# Reshaping a Helical Minibinder Against a Response Regulator

The target is a response regulator from Pseudomonadota, possibly one domain of it: MIKNHFIIAIVDDDIRLLESMEDLLESAGYNVCCYHSAVSLLRKGMSDIDLIITDISMPEMDGFELMKIVRRISPKTPVFLITGRHEIADQRRAQEVSYLFRKPFDEKELLTAIGKVLHEHLEED

The starting binder is a 67-residue minibinder: PSYYEMARIINPEVRRRLIARLFRRLARFAAELARAARSGADEDDRELLEWHIRFFMRRLFWFLAIQ

This is the structural model for those sequences.
Amino acid sequence: MIKNHFIIAIVDDDIRLLESMEDLLESAGYNVCCYHSAVSLLRKGMSDIDLIITDISMPEMDGFELMKIVRRISPKTPVFLITGRHEIADQRRAQEVSYLFRKPFDEKELLTAIGKVLHEHLEED
Amino acid sequence: PSYYEMARIINPEVRRRLIARLFRRLARFAAELARAARSGADEDDRELLEWHIRFFMRRLFWFLAIQ
């Protein structure tokens, strides 16, 4: 059975990026929940979330820290990292993770990656 | 499904709502860019506004082109 209603969490302290991502993902037919911080996502809980897309540079808890927590609490939930155009140190650290996108990101590449990971959550056994 | 497949199944009423939101957001950012240009705002702030404007325009153009 193919799930048709995926919920994607967007985590970024920049409202402008949240709005841009919301428009992109909803235009592609996804449901979107926006969070201004990693802490607010963790407080709300992740039980209904199929994918997390988080900025790396955030106050209090950065995107790498969030990814580590998600891998412990909900290991089947994929996490995409977004880096700023001037975040050189983040690029080096992120080369060892599965999904990193630099602003301004290629919309087609992002949506293709989203489709790939969400379809691979389909039950086969 | 792919981006294109998902976009084709969007309810027309939802599509109209999303287009209206894109117009509002585009208008807001365009006004912000105009003020920043007149006031001599920081180059990084202007570049960020331009990036968002191009982003919203691509979404809007895509919606208008597929119908």
């Amino acid at each position: 059975m193919i799930k048709n209603h995926f919920i994607i969490a967007i985590v970024d302290d920049d409202i402008r990026l949240l709005e841009s991502m919301e428009d992109l993902l909803e235009s592609a037919g996804y449901n979107v929940c926006c969070y201004h911080s990693a802490v607010s996502l963790l407080r709300k809980g992740m039980s209904d979330i199929d994918l997390i897309i988080t900025d790396i540079s955030m106050p209090e808890m950065d995107g790498f820290e969030l990814m580590k927590i998600v891998r412990r609490i909900s290991p089947k939930t994929p996490v995409f990292l977004i880096t700023g155009r001037h975040e050189i140190a983040d690029q080096r650290r992120a080369q060892e993770v599965s999904y990193l996108f630099r602003k301004p990101f290629d919309e087609k590449e992002l949506l293709t990656a989203i489709g790939k990971v969400l379809h691979e959550h389909l039950e086969e056994d | 499904p792919s981006y294109y497949e998902m976009a084709r199944i969007i309810n027309p009423e939802v599509r109209r709502r999303l287009i209206a939101r894109l117009f509002r957001r585009l208008a807001r950012f365009a006004a912000e860019l105009a003020r920043a240009a007149r006031s001599g705002a920081d180059e990084d702030d202007r570049e960020l506004l331009e990036w968002h404007i191009r982003f919203f325009m691509r979404r809007l153009f895509w919606f208008l082109a597929i119908q």

No laboratory measurements stand behind this account: the structures and the binding effects are all computational predictions, and whether any design really binds is unknown.

The modelled site is strongly charged. One target helix offers Glu19, Glu22, Asp23 and Glu26, with Ser20, Leu24 and Ser27 among them and Arg16 near its start. Beside it lie the loop residues Arg85, His86, Lys103, Pro104 and Phe105, and the helix residue Glu107. The binder answers mainly with its second and third helices. Arg21, Arg25 and Arg28 face the acidic residues, Glu32 pairs with the target's Arg16, and Trp51 rests against Pro104 and Phe105.

Each step mutates the incumbent, meaning the best design so far. A mutation is carried forward only if its design becomes the new incumbent.

## 1. Can leucine replace an arginine on helix 3?

The mutation is leucine in place of Arg59. In the starting design, Arg59 lies against the target's Leu24 and forms a salt bridge with Glu107. What happens when the charge goes?

Result: Predicted affinity is essentially unchanged, and the starting design remains the incumbent. Leu59 packs against Asp23 and Leu24, while binder Asp44 gains a hydrogen bond to His86. Arg58 still pairs with Glu107, so the charge at 59 may be partly spare.

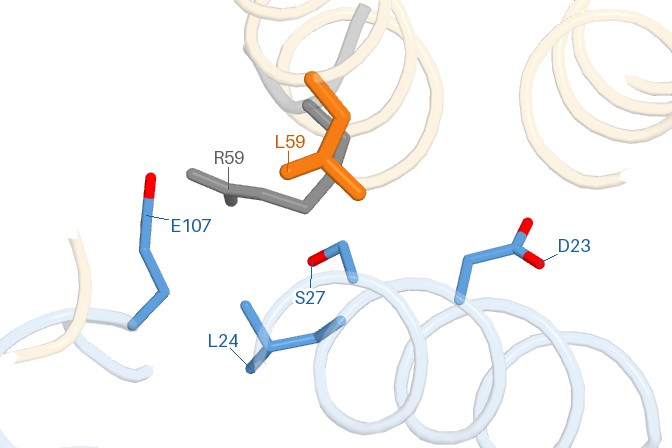
Leucine in place of Arg59, with the old side chain gray, the new one orange, and the target's Asp23, Leu24, Ser27 and Glu107 blue. Dashes in these pictures mark polar contacts in a single prediction; a bond that most other predictions lack is treated as absent in the text.

## 2. How do four mutations across the binder fare together?

They are alanine in place of Pro1, isoleucine in place of Arg28, glutamine in place of His52 and valine in place of Phe56. Pro1 only grazes the target's His119. Arg28 pairs with Glu19, His52 packs on Arg16 and hydrogen-bonds to Ser20, and Phe56 covers Glu19, Ser20 and Asp23.

Result: The variant is predicted to bind far more weakly, so the incumbent stays. The model finds no reliable placement, leaving no new contacts to read. One plausible factor is that isoleucine cannot pair with Glu19, but the four mutations are not separated.

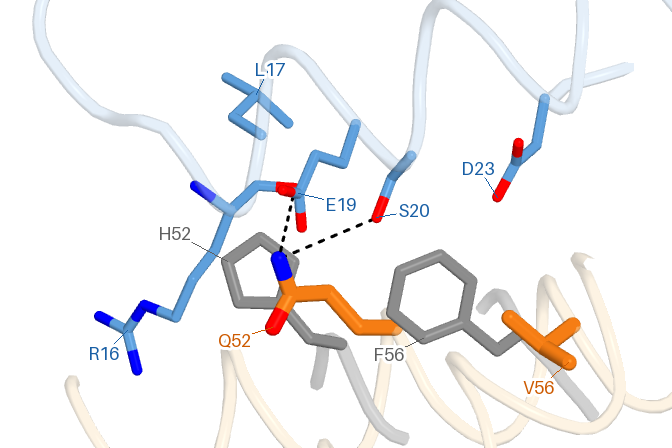
Glutamine in place of His52 and valine in place of Phe56, near the target's Arg16, Leu17, Glu19, Ser20 and Asp23.

## 3. What do changes near the start and on helix 3 do?

This step puts serine in place of Pro1, aspartate in place of Glu5, glutamate in place of Met6 and valine in place of Phe55. Pro1 has only a marginal contact and Glu5 no lasting one. Met6 packs on the target's Ala28, and Phe55 on Ser20, Leu24 and Glu107.

Result: The predicted effect is positive, and all four mutations enter the new incumbent. Glu6 and Val55 make only light contact, and Arg59 loses its salt bridge with Glu107. Elsewhere, Asp44 bonds to His86, Leu49 packs on Arg16 and Trp51 reaches Lys103. The contacts do not show which mutation matters.

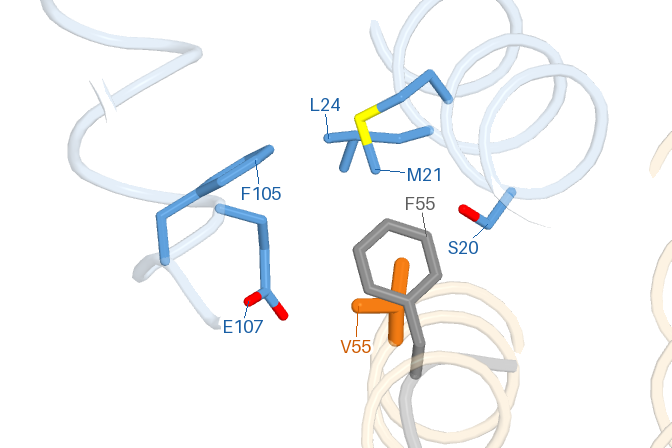
Valine in place of Phe55, near the target's Ser20, Met21, Leu24, Phe105 and Glu107.

## 4. Does methionine suit position 56?

Methionine in place of Phe56 is the only mutation. Phe56 sits on helix 3, against the target's Glu19, Ser20 and Asp23. Is a flexible hydrophobic side chain a fair exchange for an aromatic ring?

Result: The variant scores above the incumbent and replaces it. Met56 packs only on Ser20, yet Val55 now packs on Glu107 and Arg59 on Ser27. Trp51 loses Leu17, and Arg58 no longer packs on Glu107. Perhaps the slimmer side chain crowds this polar patch less; the gain belongs to this mutation alone.

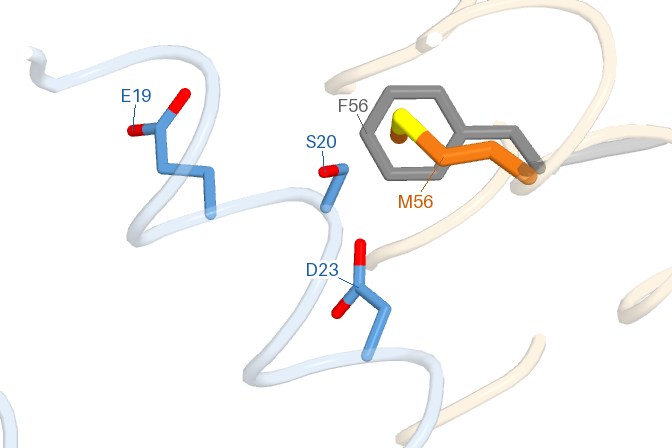
Methionine in place of Phe56, near the target's Glu19, Ser20 and Asp23.

## 5. Can several charged side chains be removed at once?

The mutations are glycine in place of Arg28, leucine in place of Glu32, alanine in place of Glu47 and leucine in place of Arg59. The first three residues form salt bridges with the target's Glu19, Arg16 and Arg85 respectively. Arg59 now packs on Leu24 and Ser27 and hydrogen-bonds to Ser27.

Result: Predicted affinity is lower, and the incumbent stands. The pose shifts. Gly28 has no steady contact, Leu32 packs on Arg16, Ala47 on Pro104, and Leu59 on Asp23 and Leu24. Arg21 and Arg25 also lose their pairing with Glu22. Giving up several charge pairs together is the likely cost, though no single mutation can be blamed.

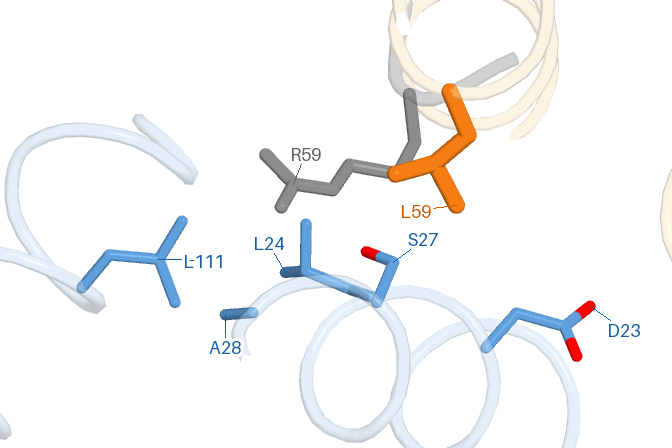
Leucine in place of Arg59, near the target's Asp23, Leu24, Ser27, Ala28 and Leu111.

## 6. Is an aromatic ring needed beside Arg16?

Glycine in place of Glu6 is combined with threonine in place of Phe29. Glu6 has no steady target contact, whereas Phe29, on helix 2, packs on the target's Arg16.

Result: The predicted effect is strongly negative, and neither mutation is kept. Thr29 makes no lasting contact, the pose shifts, and Trp51 and His52 lose contacts with Lys103, Phe105 and Ser20. Threonine is probably too small to replace the ring against Arg16, although glycine at 6 could also contribute.

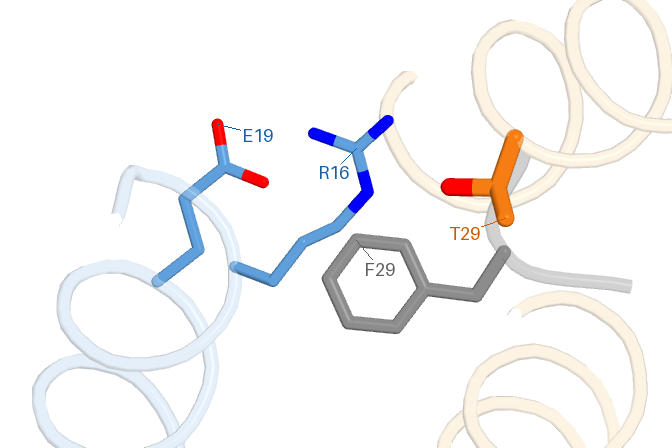
Threonine in place of Phe29, near the target's Arg16 and Glu19.

## 7. Does position 59 behave differently in the newer design?

Leucine in place of Arg59 is tried alone again, now beside Val55 and Met56. Here Arg59 packs on the target's Leu24 and Ser27 and hydrogen-bonds to Ser27.

Result: The variant and the incumbent score about level, so arginine stays. Leu59 packs on Asp23 and Leu24, while Val55 loses its packing on Glu107. Leucine's hydrophobic contact with Leu24 may offset the missing hydrogen bond.

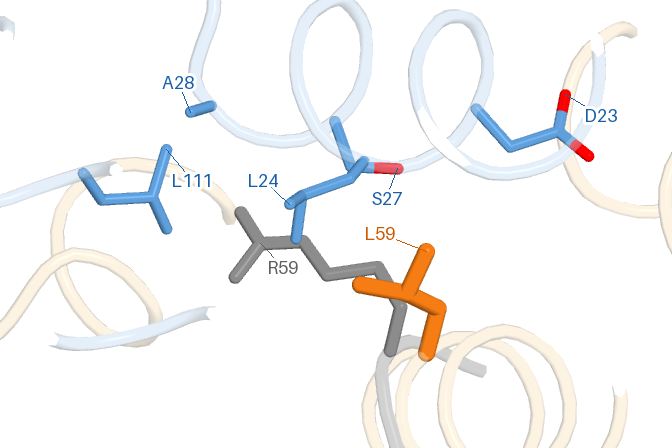
Leucine in place of Arg59, near the target's Asp23, Leu24, Ser27, Ala28 and Leu111.

## 8. What if an arginine facing the acidic helix becomes neutral?

Four mutations arrive together: histidine in place of Tyr3, glutamine in place of Glu6, tyrosine in place of Leu18 and asparagine in place of Arg21. Tyr3 lightly touches the target's Leu111 and Thr112, and Glu6 has no steady contact. Leu18 packs on Glu26, and Arg21 pairs with Glu22, Asp23 and Glu26.

Result: This design is predicted to bind much more weakly and is set aside. No trustworthy pose emerges. Neutral asparagine cannot form salt bridges with three acidic residues, which may weigh heavily, but the other mutations remain possible causes.

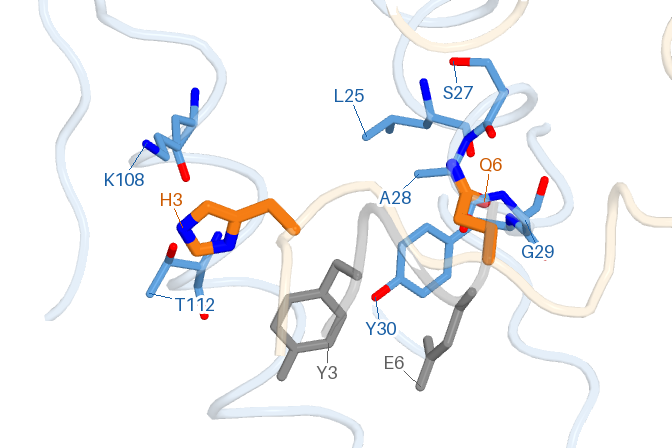
Histidine in place of Tyr3 and glutamine in place of Glu6, laid onto the earlier design's pose near the target's Leu25, Ser27, Ala28, Gly29, Tyr30, Lys108 and Thr112.

## 9. Can position 56 carry a positive charge?

Lysine in place of Met56 comes with glutamate in place of Asp45, leucine in place of Arg59 and arginine in place of Ile66. Met56 packs on the target's Ser20, and Asp45 grazes Arg16. Arg59 contacts Leu24 and Ser27, while Ile66 has no steady contact.

Result: No clear change in predicted affinity appears, and the incumbent holds. Lys56 hydrogen-bonds to Ser20 and pairs with Asp23. Leu59 packs on Asp23, Leu24 and Ser27, but Trp51 loses Lys103 and His52 its packing on Ser20. The new charge pair may balance those losses.

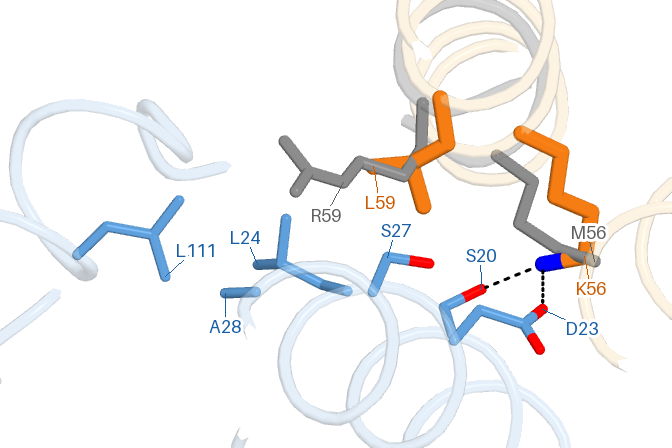
Leucine in place of Arg59 and lysine in place of Met56, near the target's Ser20, Asp23, Leu24, Ser27, Ala28 and Leu111.

## 10. Does the shape of a small hydrophobic residue matter at 22?

The mutations are glycine in place of Ser2 and isoleucine in place of Leu22. Ser2 lacks steady target contact; Leu22, on helix 2, packs on the target's Asp23.

Result: The score barely moves, and the incumbent is retained. Ile22 still packs on Asp23, and Gly2 remains without steady contact. The two hydrophobic side chains are similar in size, which probably explains the tolerance.

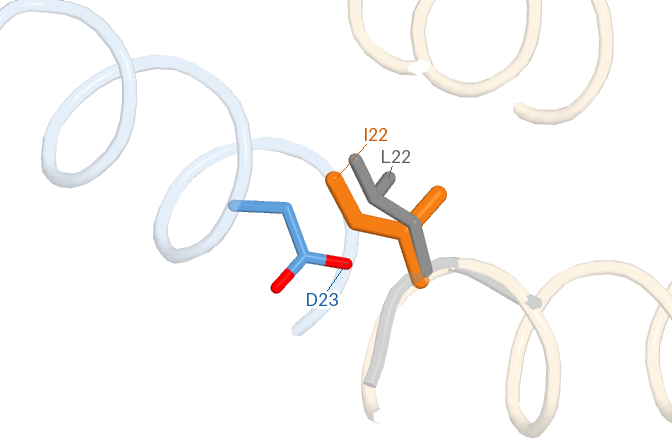
Isoleucine in place of Leu22, near the target's Asp23.

## 11. What happens when a charge is reversed opposite Arg16?

Arginine in place of Glu32 is joined by tyrosine in place of Ile10, alanine in place of Leu48 and alanine in place of Arg58. Glu32 pairs with the target's Arg16, Leu48 packs on Lys103, and Arg58 pairs with Glu107. Ile10 lightly touches Glu26, Ser27 and Gly29.

Result: Predicted affinity is far lower, and none of the four is adopted. The model gives no dependable pose. Arginine at 32 would bring like charge towards Arg16, a plausible penalty, but its share cannot be isolated.

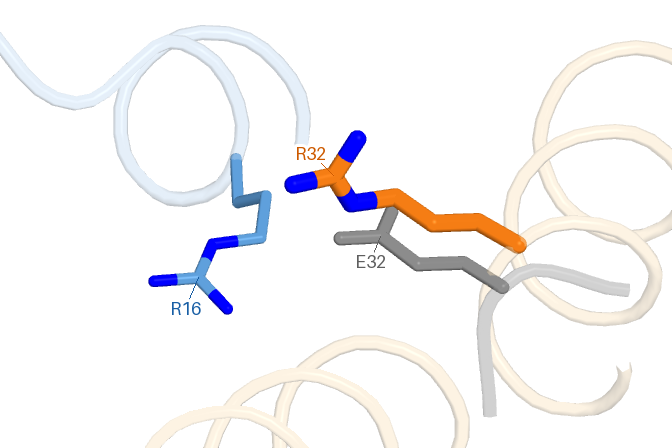
Arginine in place of Glu32, near the target's Arg16.

## 12. Is a longer neutral side chain enough at position 21?

Glutamine in place of Arg21 is paired with asparagine in place of Met56. Arg21 forms salt bridges with the target's Glu22, Asp23 and Glu26; Met56 packs on Ser20.

Result: The variant scores far below the incumbent, which remains in place. Again there is no reliable pose to interpret. Glutamine is polar but uncharged, so losing the salt bridges is a likely contributor, alongside whatever asparagine does at 56.

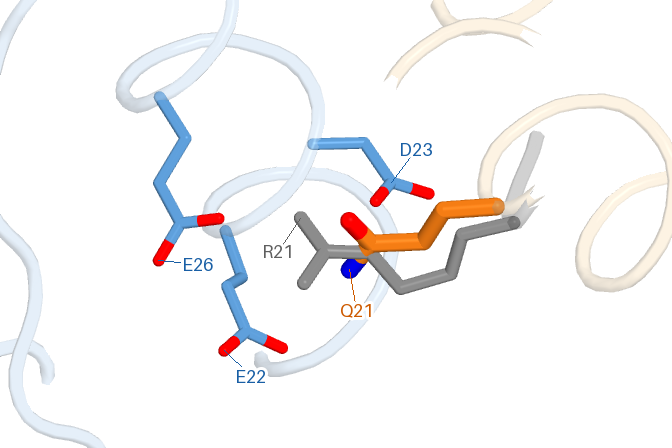
Glutamine in place of Arg21, laid onto the earlier design's pose near the target's Glu22, Asp23 and Glu26.

## 13. Can aspartate sit near Glu107?

Aspartate in place of Arg58 is combined with arginine in place of Glu6, glycine in place of Arg28 and leucine in place of Arg59. Arg58 pairs with the target's Glu107 and Arg28 with Glu19. Arg59 contacts Leu24 and Ser27, and Glu6 has no steady contact.

Result: The predicted effect is negative, and the incumbent is unchanged. Arg6 packs on Gly29 and Leu59 on Asp23 and Leu24, but Gly28 has no steady contact, the pose shifts and Arg21 loses Glu22. Asp58 lies near Glu107, where like charges probably repel; the share of each mutation is unresolved.

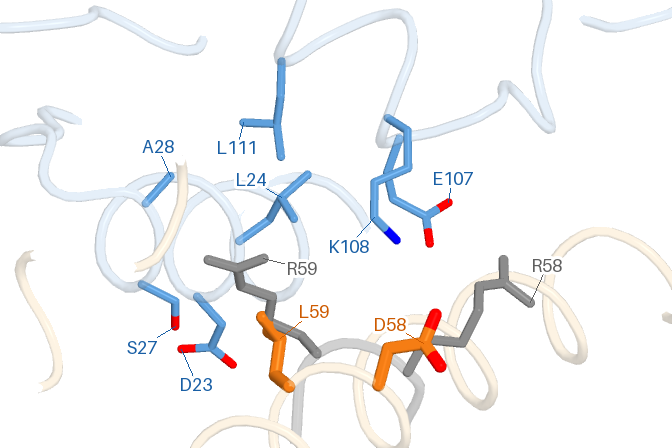
Leucine in place of Arg59 and aspartate in place of Arg58, near the target's Asp23, Leu24, Ser27, Ala28, Glu107, Lys108 and Leu111.

## 14. Are leucine and methionine interchangeable at 48?

The single mutation is methionine in place of Leu48. This helix 3 residue packs on the target's Lys103.

Result: The two designs are predicted to bind about equally well, so leucine stays. Met48 keeps the packing on Lys103, and Trp51 adds contact with Leu17. Both side chains are hydrophobic and of similar bulk, which may be all this position asks.

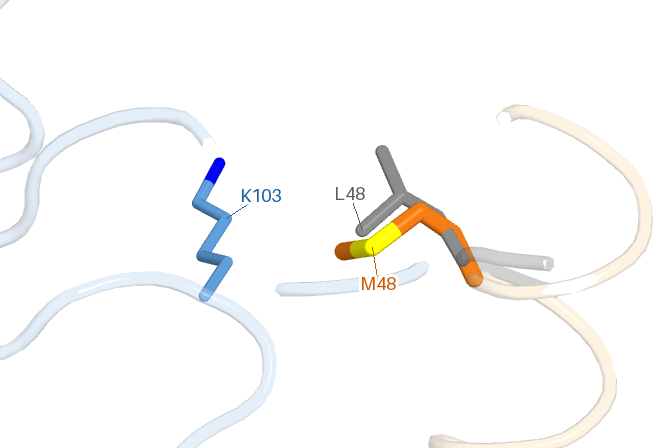
Methionine in place of Leu48, near the target's Lys103.

## 15. Can asparagine do the work of Arg59?

Asparagine in place of Arg59 is tested with isoleucine in place of Val55. Val55 packs on the target's Glu107, while Arg59 packs on Leu24 and Ser27 and hydrogen-bonds to Ser27.

Result: The pair is predicted to bind more weakly, and the incumbent survives. Ile55 packs on Leu24 and Glu107, and Asn59 keeps the hydrogen bond to Ser27 but not the packing on Leu24. Shorter, polar asparagine may cover Leu24 poorly, though isoleucine's effect is not separated.

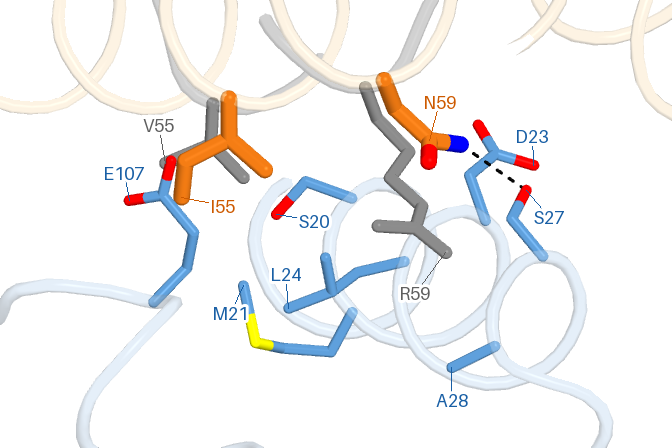
Asparagine in place of Arg59 and isoleucine in place of Val55, near the target's Ser20, Met21, Asp23, Leu24, Ser27, Ala28 and Glu107.

## 16. What if an aromatic ring goes in at 14 and another comes out at 63?

The mutations are phenylalanine in place of Val14 and asparagine in place of Phe63. Val14, on helix 2, has no steady target contact; Phe63, on helix 3, packs on the target's Ser27.

Result: Predicted affinity is higher, and both mutations enter the new incumbent. Phe14 packs on Glu26, and Asn63 hydrogen-bonds to Ser27. Val55 loses its packing on Glu107, and Arg59 its hydrogen bond to Ser27. A polar side chain plausibly suits Ser27, but the gain belongs to the pair.

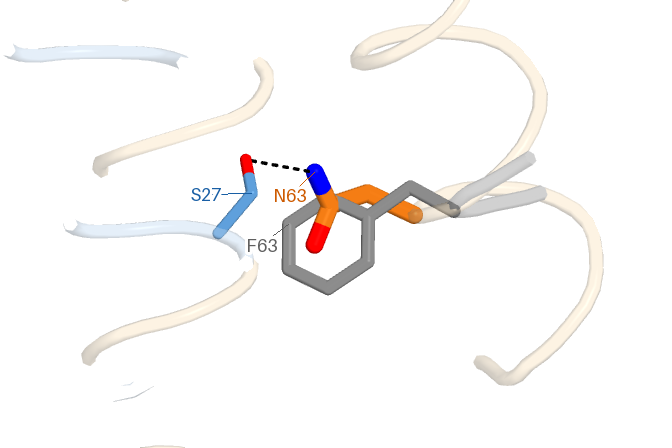
Asparagine in place of Phe63, near the target's Ser27.

## Where does this leave the design?

The last incumbent is the best overall, predicted to bind far more tightly than the start. It carries Ser1, Asp5, Glu6, Phe14, Val55, Met56 and Asn63: SSYYDEARIINPEFRRRLIARLFRRLARFAAELARAARSGADEDDRELLEWHIRVMMRRLFWNLAIQ

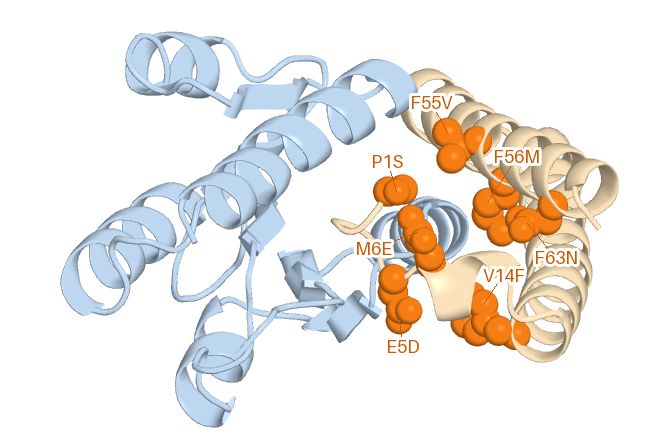
The whole final complex, with the target pale blue, the binder pale orange, and the side chains that differ from the start as orange spheres.

## What does this target want from a binder?

The predictions favor positive charge facing the acidic helix. Arg21, Arg25 and Arg28 supply it in the final model, and every design that neutralizes 21 or 28 scores lower, always with other mutations present. Arg25 is never tested. Near the target's Arg16, they favor keeping an aromatic residue at 29 and an acidic one at 32, again with some doubt because no change there is tested alone. Arg58 is best kept opposite Glu107, and acid there is best avoided.

Hydrophobic positions differ in how much they tolerate. Methionine beats phenylalanine at 56, the clearest single lesson, while leucine and methionine are equivalent at 48 beside Lys103. Position 22 appears to accept leucine or isoleucine. Position 59 takes arginine or leucine, both of which pack on Leu24; asparagine is doubtful. Trp51, never mutated, covers Lys103, Pro104 and Phe105 in the final model.

Near Ser27, asparagine at 63 is favored together with phenylalanine at 14, as a pair. What to avoid, above all, is stripping out several charged partners at once or placing like charges face to face.